# Shaping a minibinder against an actinomycete polyketide cyclase family protein

The starting design was a 63-residue minibinder with two helices and an acidic tail. It lay against a protein of the polyketide cyclase / dehydrase and lipid transport family from Actinomycetes. All structures and outcomes here were computed, with nothing measured in a laboratory.

Target sequence: MDIAECVTRSCTTGWLDWIHGELWLTPTGLLRRRLTLEESRSHGFGPTVTEPLGRADVAEFDLERLPAEHPTNKVILFAEVSHARLVRGVTAHGLRLRMRDGERHKLLWLTRDPAYRILGEALQAALGDRLHQAAGRLRKA

Starting binder sequence: MNLEKRIRLIEKMFMMMTIFTYLMSQLRKGKMSIETVEKLLDKYQELLSKNVDDYDDDDDDDQ

Predicted complex (target, then binder):
């Protein structure tokens, strides 16, 4: 049984994406599922974040259907990532991915969620030299 | 070069914030259903994201 861990429910896919989603860490990659507005309403409106709470069997996800349900849903396989950059920010942290086929992904989440630490550990293990962390860039003019 | 792209992104972020705030107000007042608000948010996000994907690819490459 492969276990997926939800690491944030405040995940967006760019600065113009204001609807939160879940980001799930699996043994083989990442899944981002957009929350409906109703789901977001049930855990609070706005960018406010709850701690990640969910664990699930990966088999419970329909990985072929997920990308078709909304353009911002994502299924990302670690084996297909050529470069990853984990970025620490003030209000949001982020993960930028370049895929071997040239496709790019941006994932953002609120800094109160534990996803930065969890993903830092998991991505280091899964990606090795393909992962670069941008922590420590503190300059502000 | 990148300055113009950043300005356009910021302008679209303000537009999206204005739209989001308005729609949440309409939802709170009971003037729109949650289904209608969600469809409008998706539509405006899609509309504003046209011609911006290149900008989201990003500036802070640490190459």
């Amino acid at each position: 049984m492969d276990i997926a861990e939800c690491v944030t429910r405040s995940c967006t896919t760019g600065w113009l994406d204001w609807i939160h989603g879940e980001l799930w860490l699996t043994p083989t990659g990442l899944l981002r599922r957009r929350l409906t507005l109703e789901e977001s309403r049930s855990h609070g409106f706005g960018p406010t974040v709850t701690e990640p709470l969910g664990r699930a069997d990966v088999a419970e996800f329909d990985l072929e259907r997920l990308p078709a349900e909304h353009p911002t849903n994502k299924v990302i396989l670690f084996a297909e990532v050529s470069h990853a950059r984990l970025v620490r920010g003030v209000t949001a942290h982020g993960l930028r991915l370049r895929m071997r086929d040239g496709e790019r992904h941006k994932l953002l989440w609120l800094t109160r969620d534990p996803a930065y630490r969890i993903l830092g550990e998991a991505l280091q293990a899964a990606l090795g030299d393909r992962l670069h962390q941008a922590a420590g860039r503190l300059r502000k003019a | 070069m990148n300055l113009e792209k950043r300005i356009r992104l910021i302008e679209k972020m303000f537009m999206m914030m204005t739209i989001f705030t308005y729609l949440m107000s309409q939802l709170r007042k009971g003037k729109m259903s949650i289904e209608t608000v969600e469809k409008l948010l998706d539509k405006y996000q899609e509309l504003l994201s046209k011609n911006v994907d290149d900008y989201d690819d990003d500036d802070d490459d640490d190459q």

The binder's first helix laid L9, K12, M13, M16, M17 and F20 over a target loop bearing W15, L16 and W18. Binder M24, together with I34, V37 and L41 of the second helix, surrounded target L37. Nearby, binder E38 and D42 formed salt bridges with target R34, while the tail reached target R85, R96 and R104.

Each variant was made from, and compared with, the best design so far, called the template. Replacements always refer to the binder.

## 1. M13Q/D56E/D60I

The variant M13Q/D56E/D60I was predicted to bind more weakly and was set aside. Binder M13 had rested on target W15 and L16, while in the tail D56 grazed target K106 and the D60 backbone hydrogen-bonded to target R85. The variant had no reliable pose. A polar amide may have suited the hydrophobic loop poorly, though the tail replacements could also have mattered.

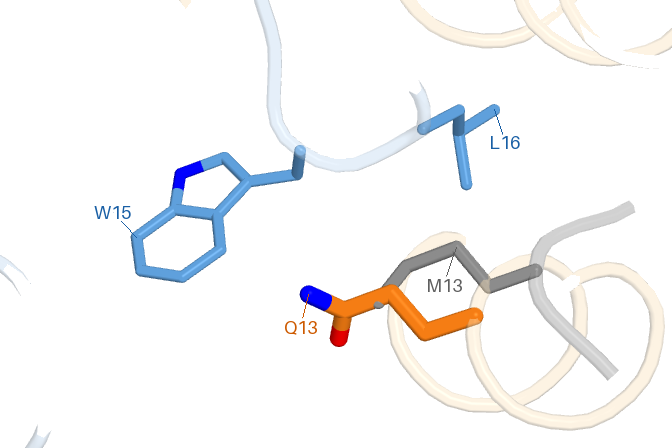
M13Q beside target W15 and L16, with the old side chain gray, the new one orange and target residues blue. Here and below, any dashes link polar atoms that lie close in one sampled model; the text goes by what most predictions agree on, which may be fewer bonds.

## 2. M13L/D57E/D62N

M13L/D57E/D62N was predicted to be deleterious, leaving the template unchanged. Besides altering binder M13, it lengthened D57, which had paired with target R104, and neutralized D62, near target R85. The complex could not be modelled with confidence. Leucine preserved hydrophobicity at position 13, so either shape counted there as well or the tail replacements carried the cost.

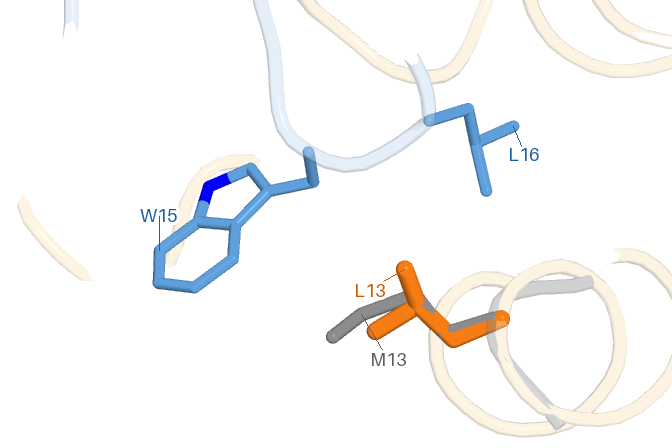
M13L with target W15 and L16.

## 3. V37Y/L48F/V52E/D56S

Weaker binding was predicted for V37Y/L48F/V52E/D56S, which was dropped. Binder V37 had packed against target L37 and binder V52 against target L16, whereas L48 and D56 made only glancing contacts. No dependable pose emerged. A bulky ring beside one leucine, or a charge beside the other, could have disturbed the nonpolar packing.

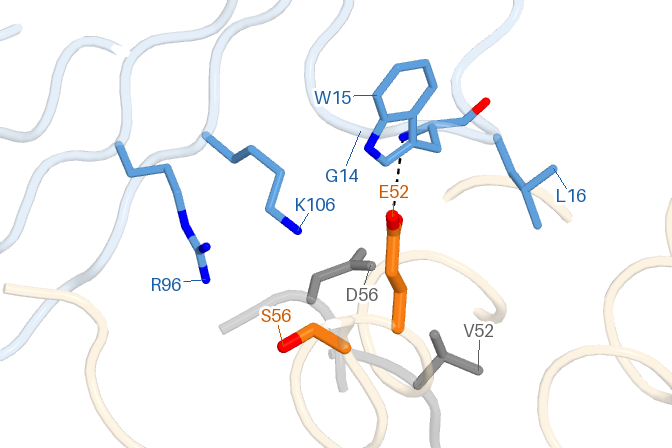
V52E and D56S with target G14, W15, L16, R96 and K106.

## 4. M13R/T36E/L41I/K50E

The combination M13R/T36E/L41I/K50E was predicted to bind more weakly and was not kept. Binder T36 and K50 had no lasting target contacts, which cast suspicion on M13, over the tryptophan loop, and L41, against target L37. A charge at the former or a β-branch at the latter may have fitted badly, but the variant's placement was too uncertain to tell.

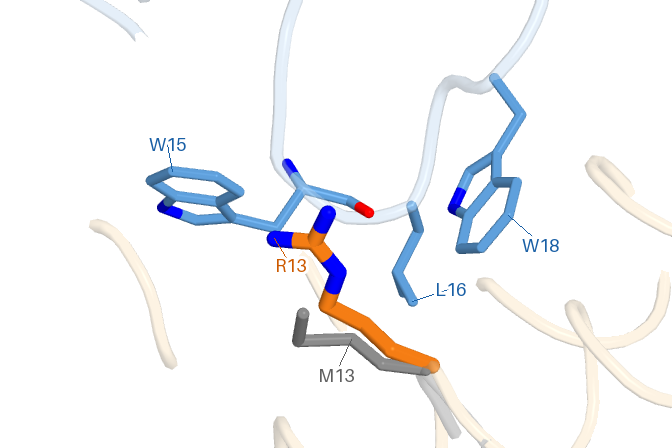
M13R with target W15, L16 and W18, the variant superimposed on the earlier pose.

## 5. I34K/L48M/D56E/D62E

I34K/L48M/D56E/D62E was predicted to be deleterious, so the starting design remained the template. Binder I34 had leaned on target L37 and E38, and the other replacements were conservative changes at marginal contacts. Loss of the branched hydrocarbon at position 34 was therefore a plausible cause, although there was no trustworthy pose to support it.

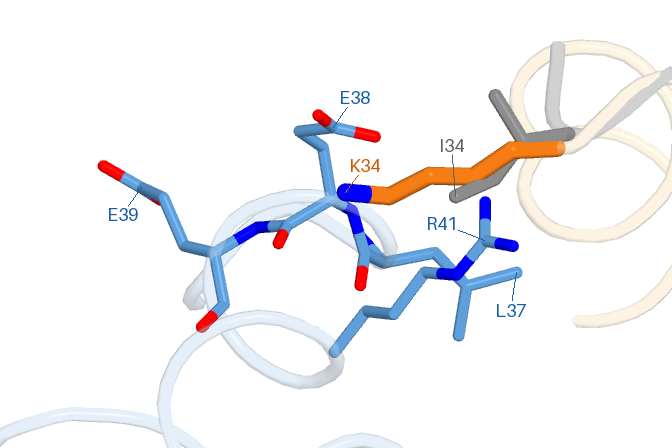
I34K with target L37, E38, E39 and R41, the variant superimposed on the earlier pose.

## 6. D62Y

The single replacement D62Y was predicted to be neutral and was not adopted. The aspartate had only brushed target R85, and the tyrosine found no steady partner as the pose shifted. This tail position apparently contributed little in this template.

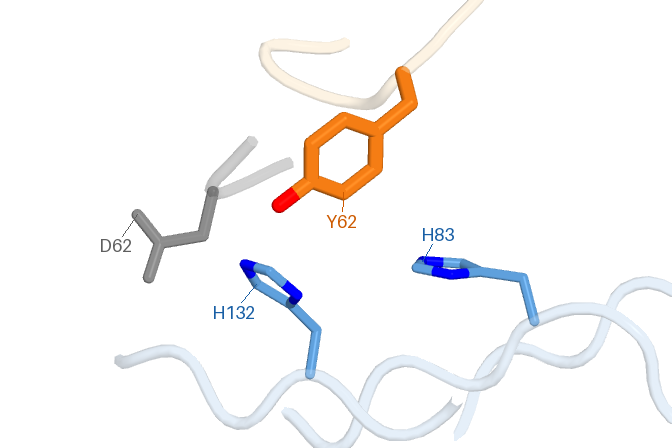
D62Y with target H83 and H132, the old binder superimposed on the new pose.

## 7. M16L/V37I/E38Q

M16L/V37I/E38Q was predicted to bind more weakly and was discarded. Binder M16 had touched target W18, and binder V37 target L37. Binder E38 had formed a salt bridge with target R34 and a hydrogen bond to the backbone of target L37. Glutamine could not supply the charge, but with no reliable pose this loss could not be separated from the changes in hydrophobic shape.

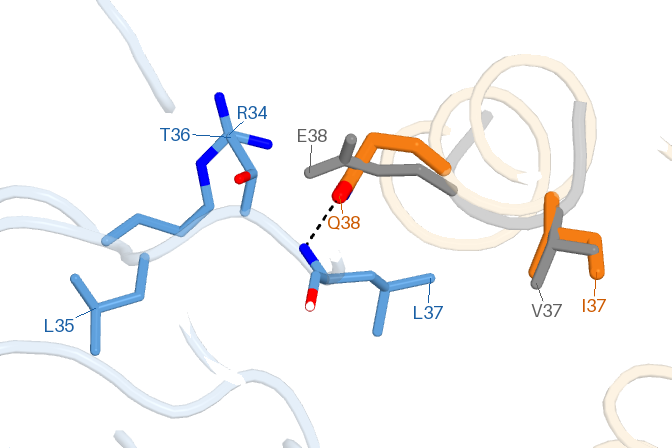
E38Q and V37I with target R34, L35, T36 and L37.

## 8. L27E

L27E was predicted to bind more tightly and became the template. The leucine, on the first helix, had lacked a steady target contact, whereas the glutamate formed a salt bridge with target R41. The pose shifted, bringing binder M24 against the same arginine and binder D57 into a salt bridge with target K106. Placing a complementary charge at the rim of the hydrophobic patch probably accounted for the gain.

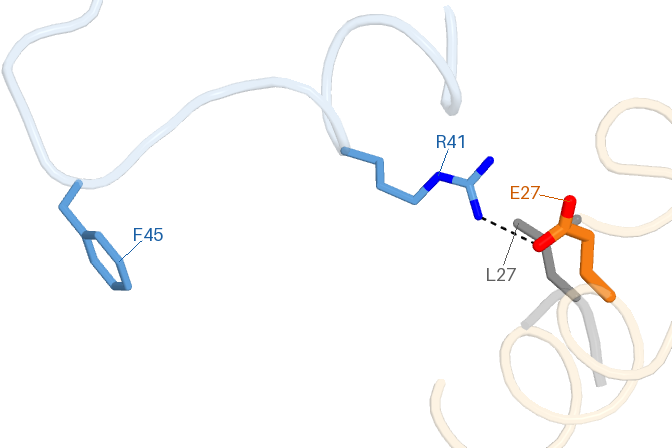
L27E with target R41 and F45.

## 9. D58T

A neutral effect was predicted for D58T, and it was not carried forward. In the template, this aspartate skimmed target R98 and R139; the threonine skimmed target R85 instead. The pose moved and binder D57 lost its salt bridge with target K106, suggesting that this pairing was dispensable.

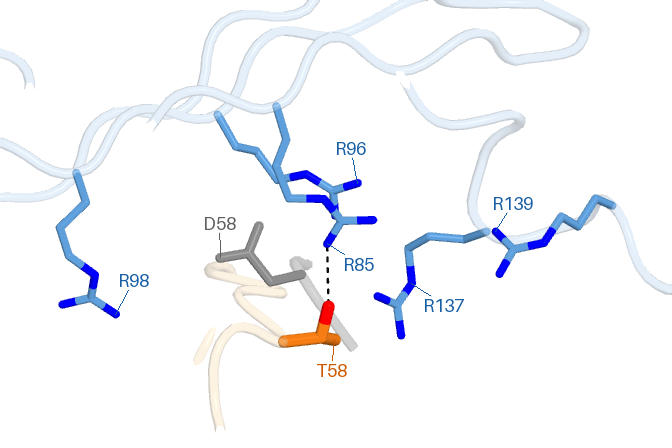
D58T among target R85, R96, R98, R137 and R139.

## 10. E38K/L41F/D42T/D61S

E38K/L41F/D42T/D61S was predicted to bind far more weakly and was rejected. It removed the binder carboxylates at 38 and 42 that had paired with target R34, enlarged a side chain against target L37, and took away a tail partner of target R85. No credible pose remained. Lysine facing target R34 would be repulsive, a likely part of the loss.

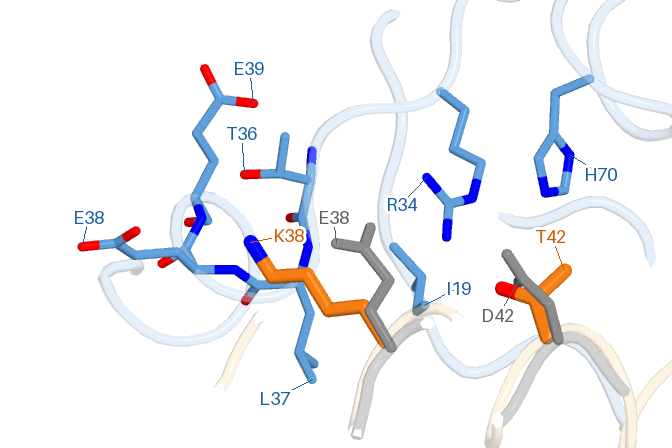
E38K and D42T near target R34, L37 and H70, the variant superimposed on the earlier pose.

## 11. M16F/E27Q/S49N/D58E

The set M16F/E27Q/S49N/D58E was predicted to be strongly deleterious, and the template stood. Binder M16 had lain on target W18 and binder E27 had paired with target R41, while S49 and D58 made faint contacts. The variant could not be placed reliably. Crowding at the tryptophan or loss of the charge might have contributed, but no replacement could be singled out.

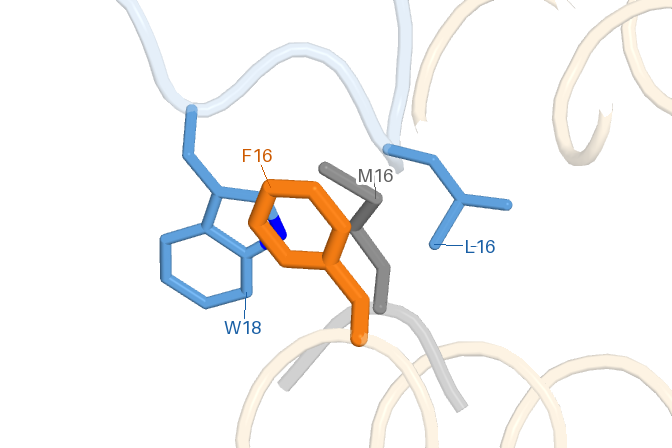
M16F with target L16 and W18.

## 12. M13F/M17S/F20Y/D57F

M13F/M17S/F20Y/D57F was predicted to be beneficial, and all four replacements joined L27E in the template. Binder F13 contacted target W15 and W18, where methionine had contacted W15 and L16. Binder S17 and Y20 stayed on target W18, and binder L41 gained target I19. In the tail, F57 gave up salt bridges with target R96 and K106.

An aromatic ring may have suited the tryptophans better than the glutamine, leucine or arginine tried earlier at position 13, although none of these was tested alone.

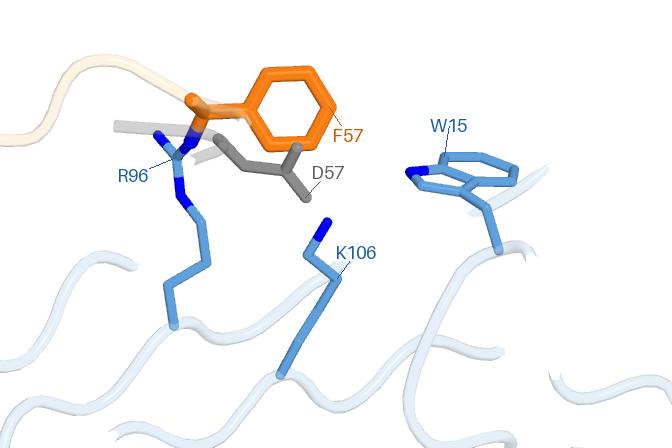
D57F with target W15, R96 and K106.

## 13. V37Y

On its own, V37Y was predicted to bind far more weakly, so valine was retained. This second-helix residue had sat against target L37, and with tyrosine there was no convincing pose. The space probably could not take a large ring, which would also fit variant 3.

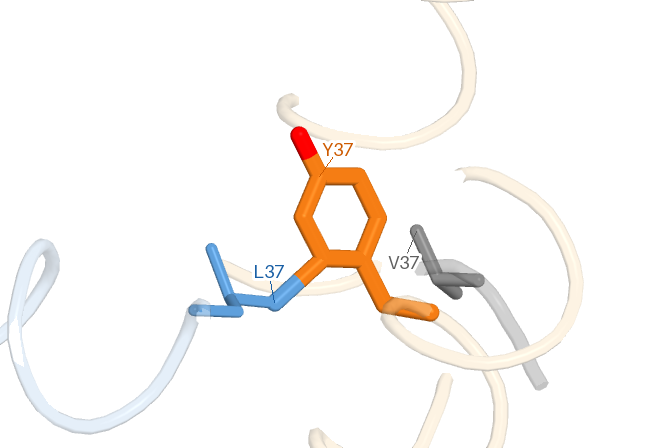
V37Y with target L37.

## 14. S49N

S49N was predicted to be deleterious and was left behind. At the end of the second helix, serine had scarcely reached target L16, whereas asparagine packed against it. Meanwhile, binder D54 lost a backbone hydrogen bond to target K106. The added contact may have come at the expense of the tail's seating.

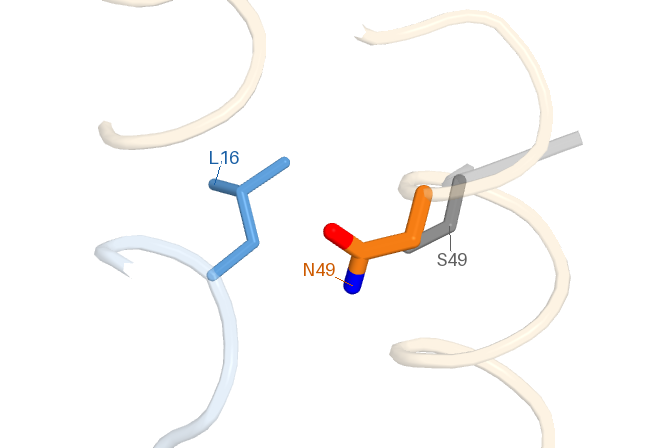
S49N with target L16.

## 15. E27Q/Q45R/S49Q

E27Q/Q45R/S49Q was predicted to be neutral, and the template did not change. Binder Q27 hydrogen-bonded to target R41 in place of the salt bridge, R45 kept the contacts with target L16 and D17, and Q49 settled on target L16. Binder I34 lost touch with target R41, and binder D54 lost its salt bridge with target K106. An uncharged polar partner may thus have sufficed at position 27, unless the other replacements compensated.

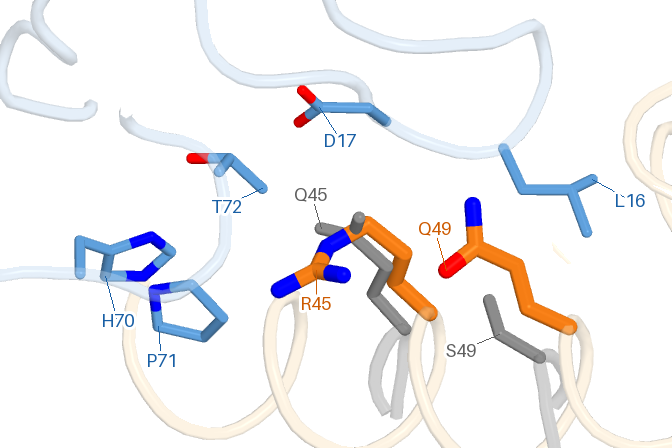
Q45R and S49Q with target L16, D17, H70, P71 and T72.

## 16. D59E

Predicted binding was essentially unchanged by D59E, which was not retained. The tail aspartate had lightly touched target H83 and R96, and the longer glutamate held no persistent contact. Binder L41 also parted from target I19, without evident cost.

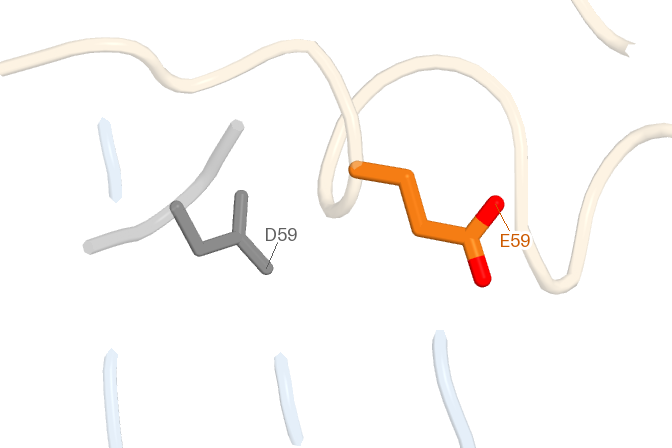
D59E, with the old binder superimposed on the new pose and no target residue near enough to draw.

## 17. E38D/D42Y/D62L

E38D/D42Y/D62L was predicted to bind far more tightly and became the template. Though shorter, binder D38 kept both the salt bridge with target R34 and the hydrogen bond to the target L37 backbone. Binder Y42 exchanged the aspartate's polar bonds for broader packing across target H70, P71 and T72. At position 62, leucine lay on target W15, whereas aspartate had paired with target R85.

In the shifted pose, binder D53 paired with target R104, and binder Y55 engaged target R96 and L97. Greater nonpolar burial with the R34 anchor preserved was a plausible explanation, but the credit belonged to the set.

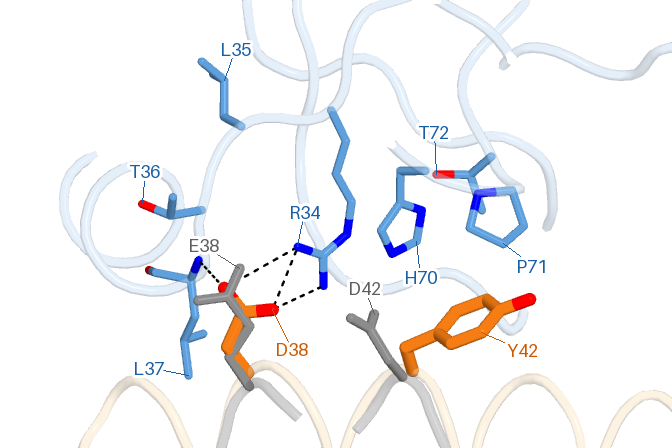
E38D and D42Y with target R34, L37, H70, P71 and T72.

## 18. L9F/Y42D/Q45S

Much weaker binding was predicted for L9F/Y42D/Q45S, and it was not kept. Binder D42 recovered its bonds to target R34 and H70 but left P71 and T72 uncovered. Binder S45 traded packing on target L16 and D17 for a hydrogen bond to the L16 backbone. Binder F9 reached target W15 as the pose shifted, while binder F13 lost that tryptophan and tail contacts with target W15 and R104 broke. The result was consistent with a useful tyrosine at 42, without isolating it.

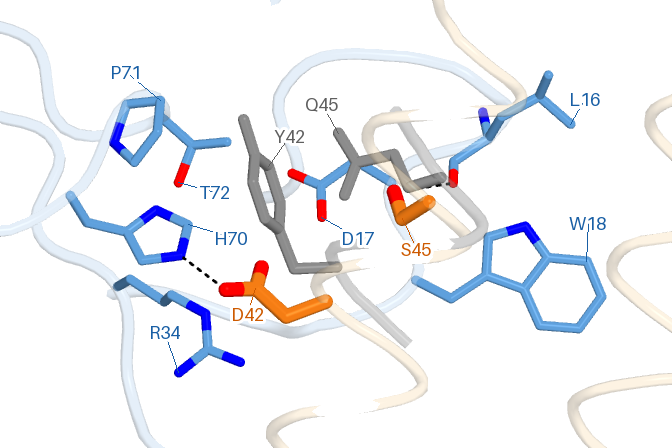
Y42D and Q45S with target L16, D17, R34, H70, P71 and T72.

## The resulting design and the target's preferences

The best design was variant 17, predicted to bind far more tightly than the start, with a confidently modelled interface. It carried M13F/M17S/F20Y/L27E/E38D/D42Y/D57F/D62L.

Final binder sequence: MNLEKRIRLIEKFFMMSTIYTYLMSQERKGKMSIETVDKLLYKYQELLSKNVDDYDFDDDDLQ

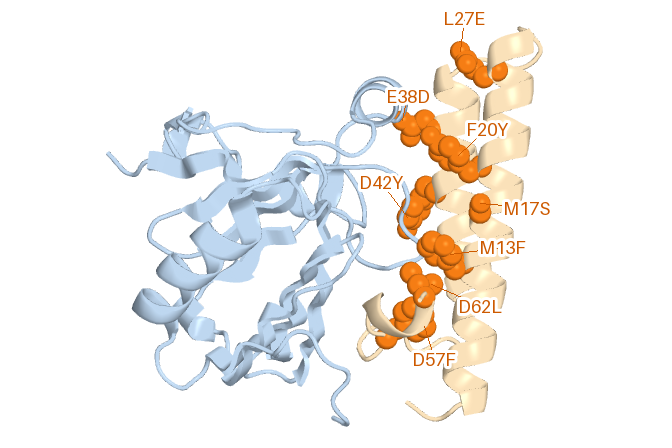
The final complex, with the target pale blue, the binder pale orange and side chains differing from the start as orange spheres.

On the binder's first helix, the predictions favored a largely hydrophobic face over target W15, L16 and W18, built from L9, F13, M16 and Y20. They also favored a polar partner for target R41 at position 27, where glutamate gave the only gain traced to a single replacement.

On the second helix, they favored aliphatic I34, V37 and L41 around target L37, a carboxylate at 38 for target R34, and tyrosine at 42 against target H70 to T72. The tail offered acidic residues to target R96, R104 and K106 and a leucine to target W15, although single replacements at 58, 59 and 62 made little predicted difference.

The clearest things to avoid were tyrosine at binder position 37 and asparagine at 49, each predicted to be deleterious alone. Less certainly, because other replacements accompanied them, the predictions disfavored polar or charged side chains at binder positions 13 and 34 and loss of the negative charge at 38.